Scientist: The target is an HPt domain-containing protein from Flavobacteriaceae: MDVVPNLDYICQLSQGDKSFIHEILQVIKKELPLEIWTYNLHLAEEDFVMAAEDVHKLKHKISILGMEKGYHLAVDHEENLIKGNVSLKLDFDEILELMLCFIEKT

The starting binder is a nanobody: EVQLVESGGGLVQPGGSLTLSCAASGFTFSAMFMAWYRQAPGKKRELVAGVTSSGIPAYMDSVKGRFTISRDNAKNSVYLQMNSLRAEDTAVYYCAAFKLDHRYPGYWGQGTLVTVSS

Folding the sequences together gives this model.
């Protein structure tokens, strides 16, 4: 769904190959926490240029997990961060939490 | 009062090992994502390794295979076992705690120095 994480896109890319789906999920499970921890560091240091680069990476994982509305919010958040605007931080953090919850269950 | 206290830093020769500890108090430790960061002289602070509230570890490529992160919720502690140390691992190491409840700011320790030198 466009707000909730799902495997629709990954299943399309893999043509239903369960081994390939598993491999993609293992990469996401490894990388997502690291990217979130790096993003949080850059926000804490008020390095908004680097934080925007982190959001750029995270939005690709948002897209891979089928979260279309989340992707569009991430694009806006990235643009806002470049301008030093953190108004979308809380909404973006909620997207990240949904992603982490999903990959830990999957 | 929230406290994160790192310990275990010191001087070690290349190829040696150290174990860093971080003792936490003043919050619900089991709900936190814990991480180690480091800052080498003249460089920006960088992530080293993290462990989720559910105990899933993750490592940056520069330390993968050499460092092991673990947590002990009964002792409110997180550990970083550092093996096969190199000169480029010389840095101040910081313990950090984060909660993804988006209303809660992160917490940082004061750091412990690791020097890898022959």
């Amino acid at each position: 769904m466009d707000v909730v994480p799902n495997l629709d896109y990954i299943c399309q890319l893999s043509q239903g190959d369960k081994s390939f789906i598993h491999e993609i999920l293992q990469v996401i499970k490894k990388e997502l926490p690291l990217e979130i921890w790096t993003y949080n560091l850059h926000l804490a240091e008020e390095d908004f240029v680097m934080a925007a680069e982190d959001v750029h990476k995270l939005k690709h994982k948002i897209s891979i997990l089928g979260m279309e509305k989340g992707y569009h919010l991430a694009v806006d958040h990235e643009e806002n961060l470049i301008k030093g605007n953190v108004s979308l931080k809380l909404d973006f953090d909620e997207i990240l939490e949904l992603m982490l919850c999903f990959i830990e269950k999957t | 009062e929230v406290q994160l206290v790192e310990s275990g830093g010191g001087l070690v020769q290349p190829g040696g090992s150290l174990t860093l500890s971080c003792a936490a108090s003043g919050f619900t430790f089991s709900a936190m994502f814990m991480a180690w960061y480091r800052q080498a002289p003249g460089k920006k602070r960088e992530l080293v390794a993290g462990v989720t509230s559910s105990g899933i570890p993750a490592y940056m490529d520069s330390v993968k295979g050499r460092f092991t992160i673990s947590r002990d919720n009964a002792k409110n502690s997180v550990y970083l076992q550092m093996n096969s140390l190199r000169a480029e691992d010389t840095a101040v190491y910081y313990c950090a705690a984060f909660k993804l409840d988006h209303r809660y700011p992160g917490y940082w320790g004061q750091g412990t120095l690791v020097t890898v030198s022959s």

What does the site look like?

Colleague: It is mostly helical, with target Leu34, Trp37, Leu41 and Leu100 among polar residues such as Asn40, Lys89, Asp93 and Glu104. The binder meets it with all three CDR loops and part of its framework. Numbering is sequential along each chain, not by an antibody scheme. All structures and outcomes here are predictions, untested by experiment.

Scientist: How does the design with binder Phe98 to Tyr and Asp101 to Gly compare with the start?

Colleague: Its predicted affinity falls short. In CDR3, Phe98 rests against target Trp37 and Asn40, while Asp101 grazes target Glu97. The variant has no reliable pose to explain the loss.

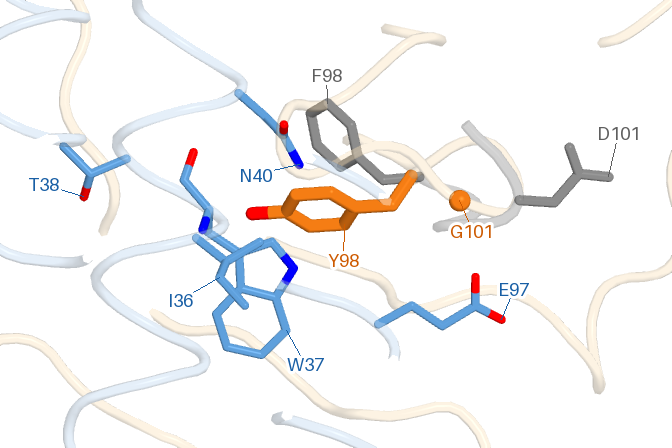
Phe98 to Tyr and Asp101 to Gly are overlaid on the earlier pose near target Trp37, Asn40 and Glu97, with old side chains gray, new ones orange and target residues blue. The close-ups each come from a single predicted structure, whose polar contacts are dashed; the discussion ignores those that don't recur across predictions.

Scientist: Is binding worse or better with Met34 to Ile and Gly50 to Phe?

Colleague: Far worse, by prediction. Both original residues, in CDR1 and CDR2 respectively, only brush target Trp37. A ring replacing glycine may crowd it, but the variant's placement is uncertain.

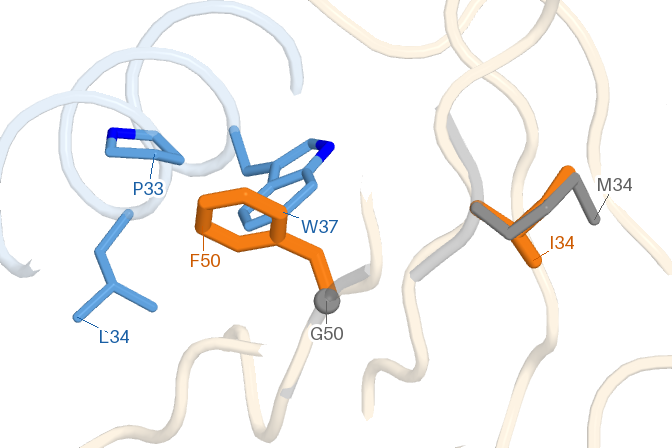
Gly50 to Phe and Met34 to Ile are overlaid on the earlier pose beside target Pro33, Leu34 and Trp37.

Scientist: Do Phe33 to Val, Ile56 to Val and Leu100 to Ser make the association less stable?

Colleague: Yes, it is modelled as less stable. Binder Phe33 and Leu100 both lie against target Leu100, Phe33 also meets target Trp37, and Ile56 has no lasting contact. Without a dependable new pose, the cause stays open.

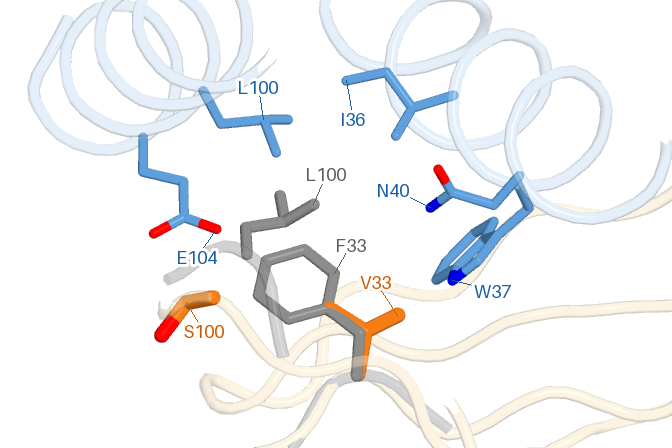
Phe33 to Val and Leu100 to Ser are overlaid on the earlier pose near target Trp37 and Leu100.

Scientist: Classify binding with Phe33 to Ser alone: increased, decreased or unchanged?

Colleague: Greatly increased in the prediction, so this becomes the incumbent. The CDR1 serine keeps contact with target Trp37 but gives up target Leu100. Binder Thr52 now meets Trp37, while binder Ala35 and Phe98 leave it. Removing the bulky ring plausibly lets the loops settle better around the tryptophan.

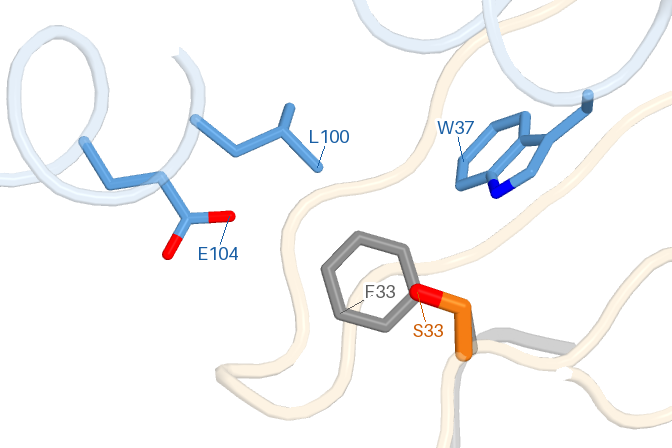
Phe33 to Ser is shown with target Trp37, Leu100 and Glu104.

Scientist: If the incumbent acquires Gly50 to His, Leu100 to His and Tyr104 to Phe, which way would binding move?

Colleague: Sharply downward, the model suggests. In the incumbent's CDR3, Leu100 touches target Glu97 and Tyr104 covers target Leu43, Ala44 and Lys89. The variant cannot be placed confidently, so crowding at binder position 50 remains only a possibility.

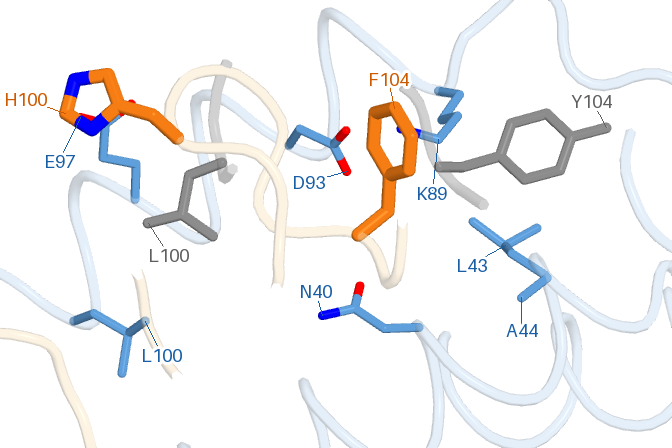
Tyr104 to Phe and Leu100 to His are overlaid on the earlier pose near target Leu43, Ala44, Lys89 and Glu97.

Scientist: How does Ser33 to Asn with Tyr104 to Ala compare with the incumbent?

Colleague: It falls far short in predicted affinity. Asn33 still meets target Trp37, as binder Phe98 now does, but Ala104 loses the tyrosine's contacts and binder Trp108 leaves target Ala44. Uncovering that patch may hurt, though the asparagine could contribute.

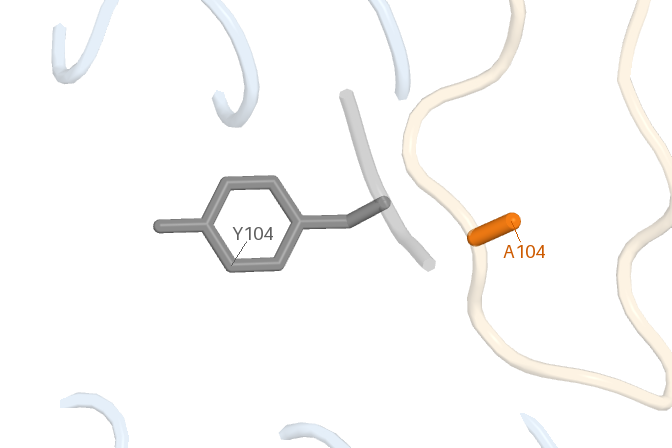
Tyr104 to Ala is shown with the old binder overlaid on the new pose and no target residue close enough to draw.

Scientist: Is binding worse or better with only Tyr104 to Pro?

Colleague: Worse, as computed. Proline keeps none of the contacts with target Leu43, Ala44 and Lys89. That suggests the ring's coverage matters here, although proline may also reshape the loop.

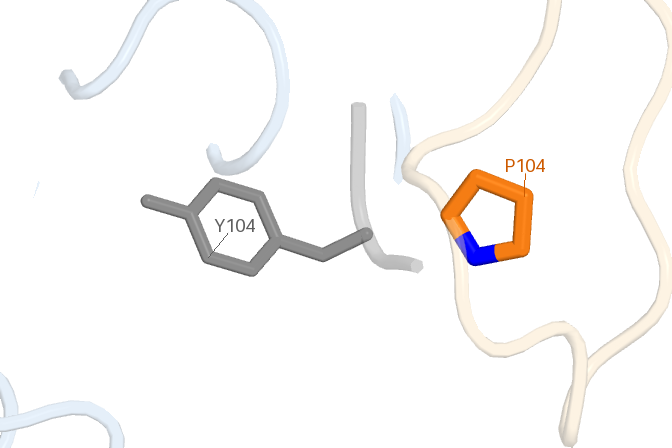
Tyr104 to Pro is shown with the old binder overlaid on the new pose and no target residue within drawing range.

Scientist: Do Val51 to Ser and Thr52 to Lys destabilize the association?

Colleague: Yes, severely in the model. In CDR2, Val51 skims target Trp37, while Thr52 sits against it and hydrogen-bonds to target Glu104. A long lysine may fit poorly there despite its complementary charge, but no trustworthy pose confirms this.

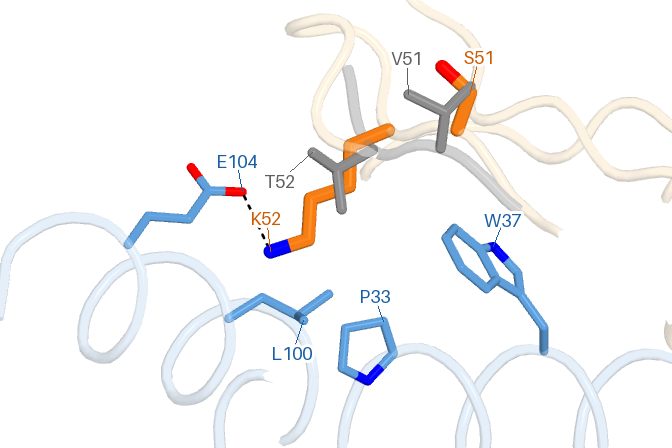
Thr52 to Lys and Val51 to Ser are shown near target Trp37 and Glu104.

Scientist: How would you classify the effect of Asp101 to Gly with His102 to Leu?

Colleague: Predicted binding is increased, and both changes carry forward. Asp101 has no steady partner, whereas the Gly101 backbone hydrogen-bonds to target Asp93. Leu102 keeps the backbone bond to target Lys89. Binder Leu100 also gains target Asp93, and binder Pro105 gains target Leu43. Removing a negative charge may ease the approach to this acidic stretch, but glycine is not isolated here and also appears in the losing design with Tyr98.

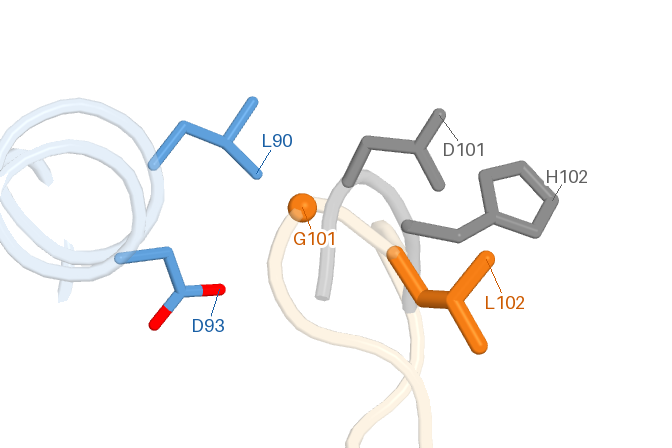
His102 to Leu and Asp101 to Gly are shown with target Leu90 and Asp93.

Scientist: Suppose this incumbent acquires Phe98 to Leu, Pro105 to Ser and Gly106 to His. Where would binding go?

Colleague: Downward, by prediction. Leu98 adds target Trp37 and His106 reaches target Asn40. Ser105 trades packing against target Leu43 and Ala44 for a hydrogen bond to Lys89, and binder Trp108 also leaves Ala44. The lost nonpolar contact may outweigh the gains.

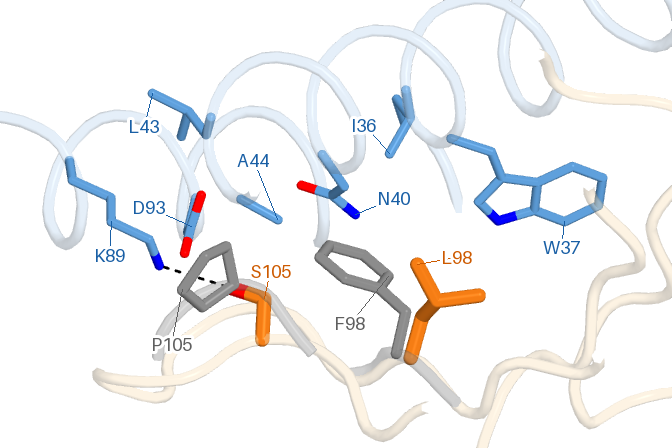
Pro105 to Ser and Phe98 to Leu are shown with target Trp37, Asn40, Leu43, Ala44 and Lys89.

Scientist: How does Ser54 to His with Ala58 to Arg measure up against the incumbent?

Colleague: Its expected affinity is far lower. In CDR2, Ser54 lightly touches target Glu104 and Ala58 nestles against target Leu34. Larger side chains may lack room, though the new arrangement is unresolved.

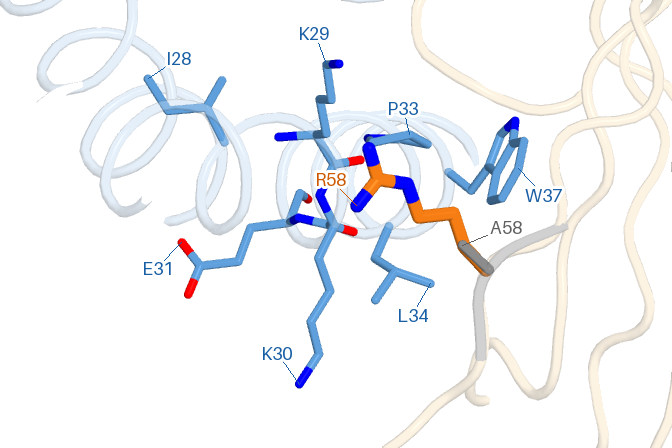
Ala58 to Arg is overlaid on the earlier pose near target Lys30, Pro33 and Leu34.

Scientist: Is binding worse or better with Phe98 to Leu and Gly106 to Thr?

Colleague: Much worse, as modelled. Leu98 retains target Asn40, and Thr106, like the glycine, has no steady partner. Yet binder Pro105 comes off target Leu43 and Ala44, so the harm may be indirect, through the loop's shape.

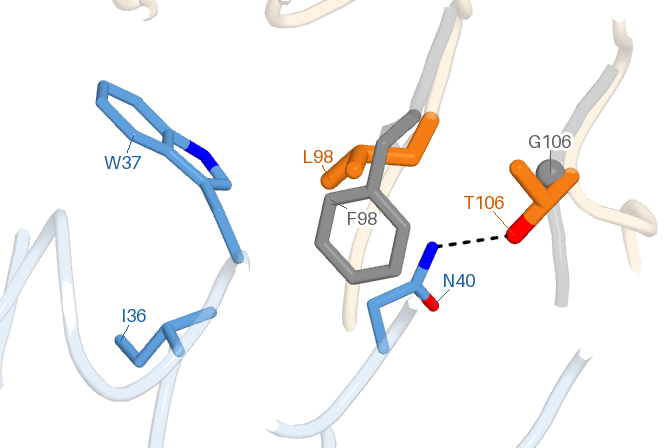
Phe98 to Leu and Gly106 to Thr are shown with target Ile36, Trp37 and Asn40.

Scientist: Do Gly101 to Val, Arg103 to Glu and Pro105 to Ser make the complex less stable?

Colleague: Yes, computed stability drops. Val101 touches target Glu94 and Glu97 but lacks the backbone bond to Asp93. Glu103 loses arginine's faint contact with target Lys89, binder Leu102 loses its bond to that lysine, and Ser105 leaves target Leu43 and Ala44. The loop seems less well anchored.

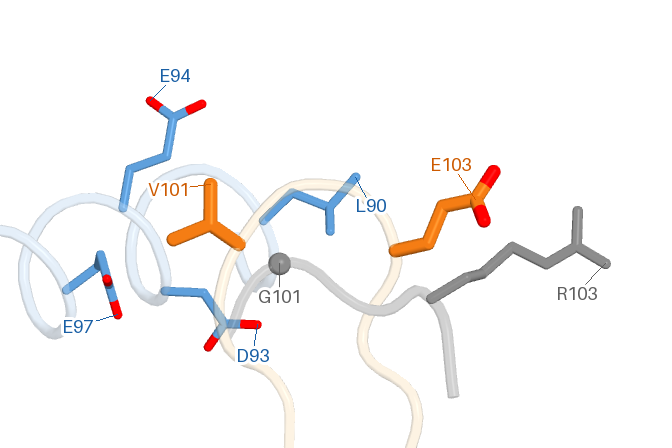
Gly101 to Val and Arg103 to Glu are shown with target Asp93, Glu94 and Glu97.

Scientist: Classify the effect of Ser33 to Val, Ala58 to Leu and Leu100 to Tyr.

Colleague: Predicted binding is greatly decreased. Ser33 meets target Trp37, Ala58 meets target Leu34, and Leu100 lies along target Asp93, Leu96 and Glu97. Each replacement adds bulk at a contact, so crowding is plausible, but there is no credible pose to inspect.

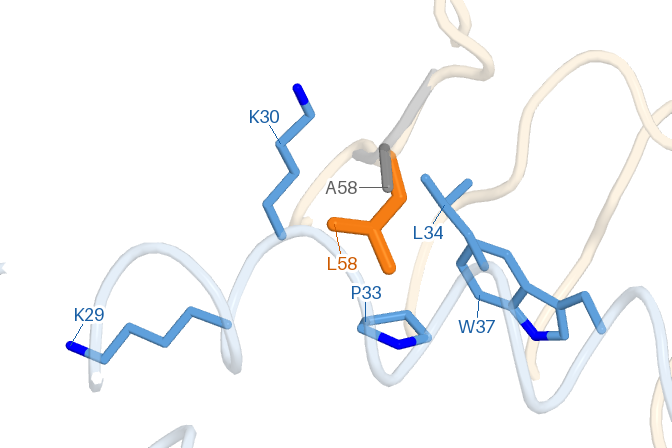
Ala58 to Leu is overlaid on the earlier pose near target Pro33, Leu34 and Trp37.

Scientist: With Ala58 to Val, Phe98 to Trp and Pro105 to Ile, which way would binding move?

Colleague: Steeply downward in the prediction. Each position keeps its partners and adds more: target Pro33 and Trp37 for Val58, target Trp37 and Leu41 for Trp98, and target Lys89 for Ile105. The contacts don't explain the loss; touching more need not mean fitting better.

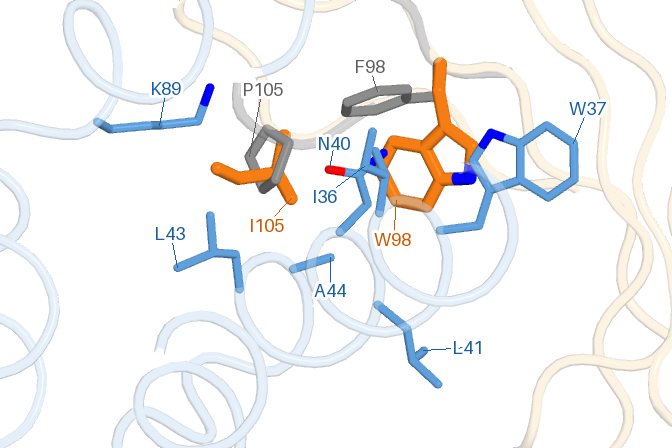
Pro105 to Ile and Phe98 to Trp are shown with target Trp37, Leu41, Leu43 and Lys89.

Scientist: How does the design with Ala31 to Ser, Met32 to Tyr and Pro105 to Gln compare?

Colleague: It outperforms the incumbent in predicted affinity and replaces it. Gln105 preserves contact with target Leu43 and Ala44, leans on Asn40, and hydrogen-bonds to Asn40 and Lys89. Glutamine probably suits this mixed surface because its methylenes can pack while its amide bonds. The CDR1 positions have no steady contact before or after, but could help indirectly.

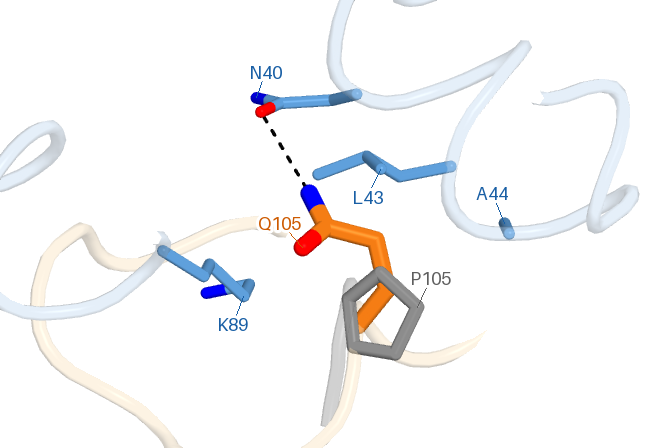
Pro105 to Gln is shown with target Asn40, Leu43, Ala44 and Lys89.

Scientist: Is binding worse or better with Gly101 to Tyr?

Colleague: Worse, by prediction. Tyrosine keeps the backbone bond to target Asp93, lies against Asp93, Glu94 and Glu97, and hydrogen-bonds to Glu97. Despite further gains elsewhere, binder Gln105 leaves target Leu43 and Ala44, and binder Tyr37 stops packing against target Trp37. Accommodating the ring may displace more valuable contacts.

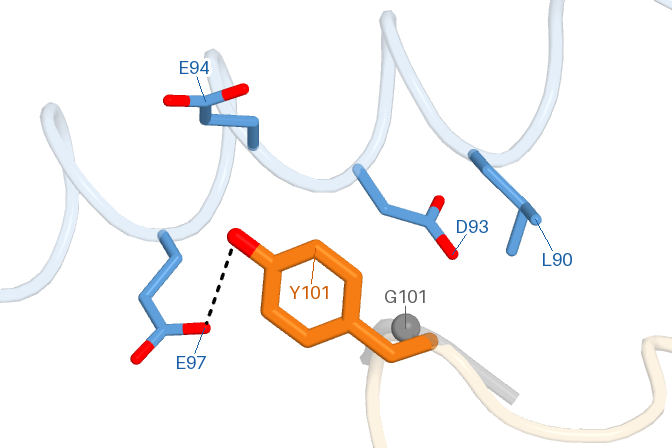
Gly101 to Tyr is shown with target Asp93, Glu94 and Glu97.

Scientist: Which design is best overall?

Colleague: The one carrying Ala31 to Ser, Met32 to Tyr, Phe33 to Ser, Asp101 to Gly, His102 to Leu and Pro105 to Gln. It has a confidently modelled interface and is predicted to bind far better than the start: EVQLVESGGGLVQPGGSLTLSCAASGFTFSSYSMAWYRQAPGKKRELVAGVTSSGIPAYMDSVKGRFTISRDNAKNSVYLQMNSLRAEDTAVYYCAAFKLGLRYQGYWGQGTLVTVSS

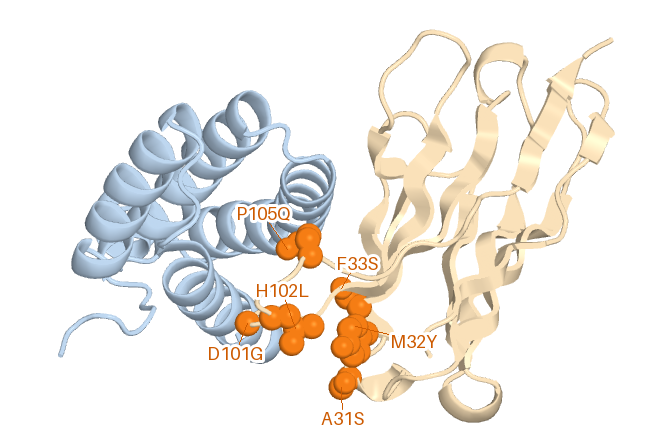
The whole final complex shows the target in pale blue, the binder in pale orange and the side chains differing from the start as orange spheres.

Scientist: What does this target want from a binder?

Colleague: The predictions favor room around target Trp37, with a small serine at binder position 33, the clearest single gain, and Thr52 alongside. They favor keeping binder Gly50 and Ala58 small, though that evidence comes from combined changes. Framework Tyr37, Arg45, Leu47 and Trp108 cover the target's Leu34, Trp37 and Leu41 stripe, while binder Lys44 and Asp61 form salt bridges with target Asp47 and Lys30; none of these is varied.

In CDR3, the favored design has Phe98 against target Asn40, Leu100 along target Leu96, and backbone bonds from Gly101 and Leu102 to target Asp93 and Lys89. Binder position 105 appears best served by a side chain that both packs and hydrogen-bonds. The predictions disfavor bulk at binder position 101, larger side chains crowded around target Leu34 and Trp37, and changes that uncover target Leu43 and Ala44.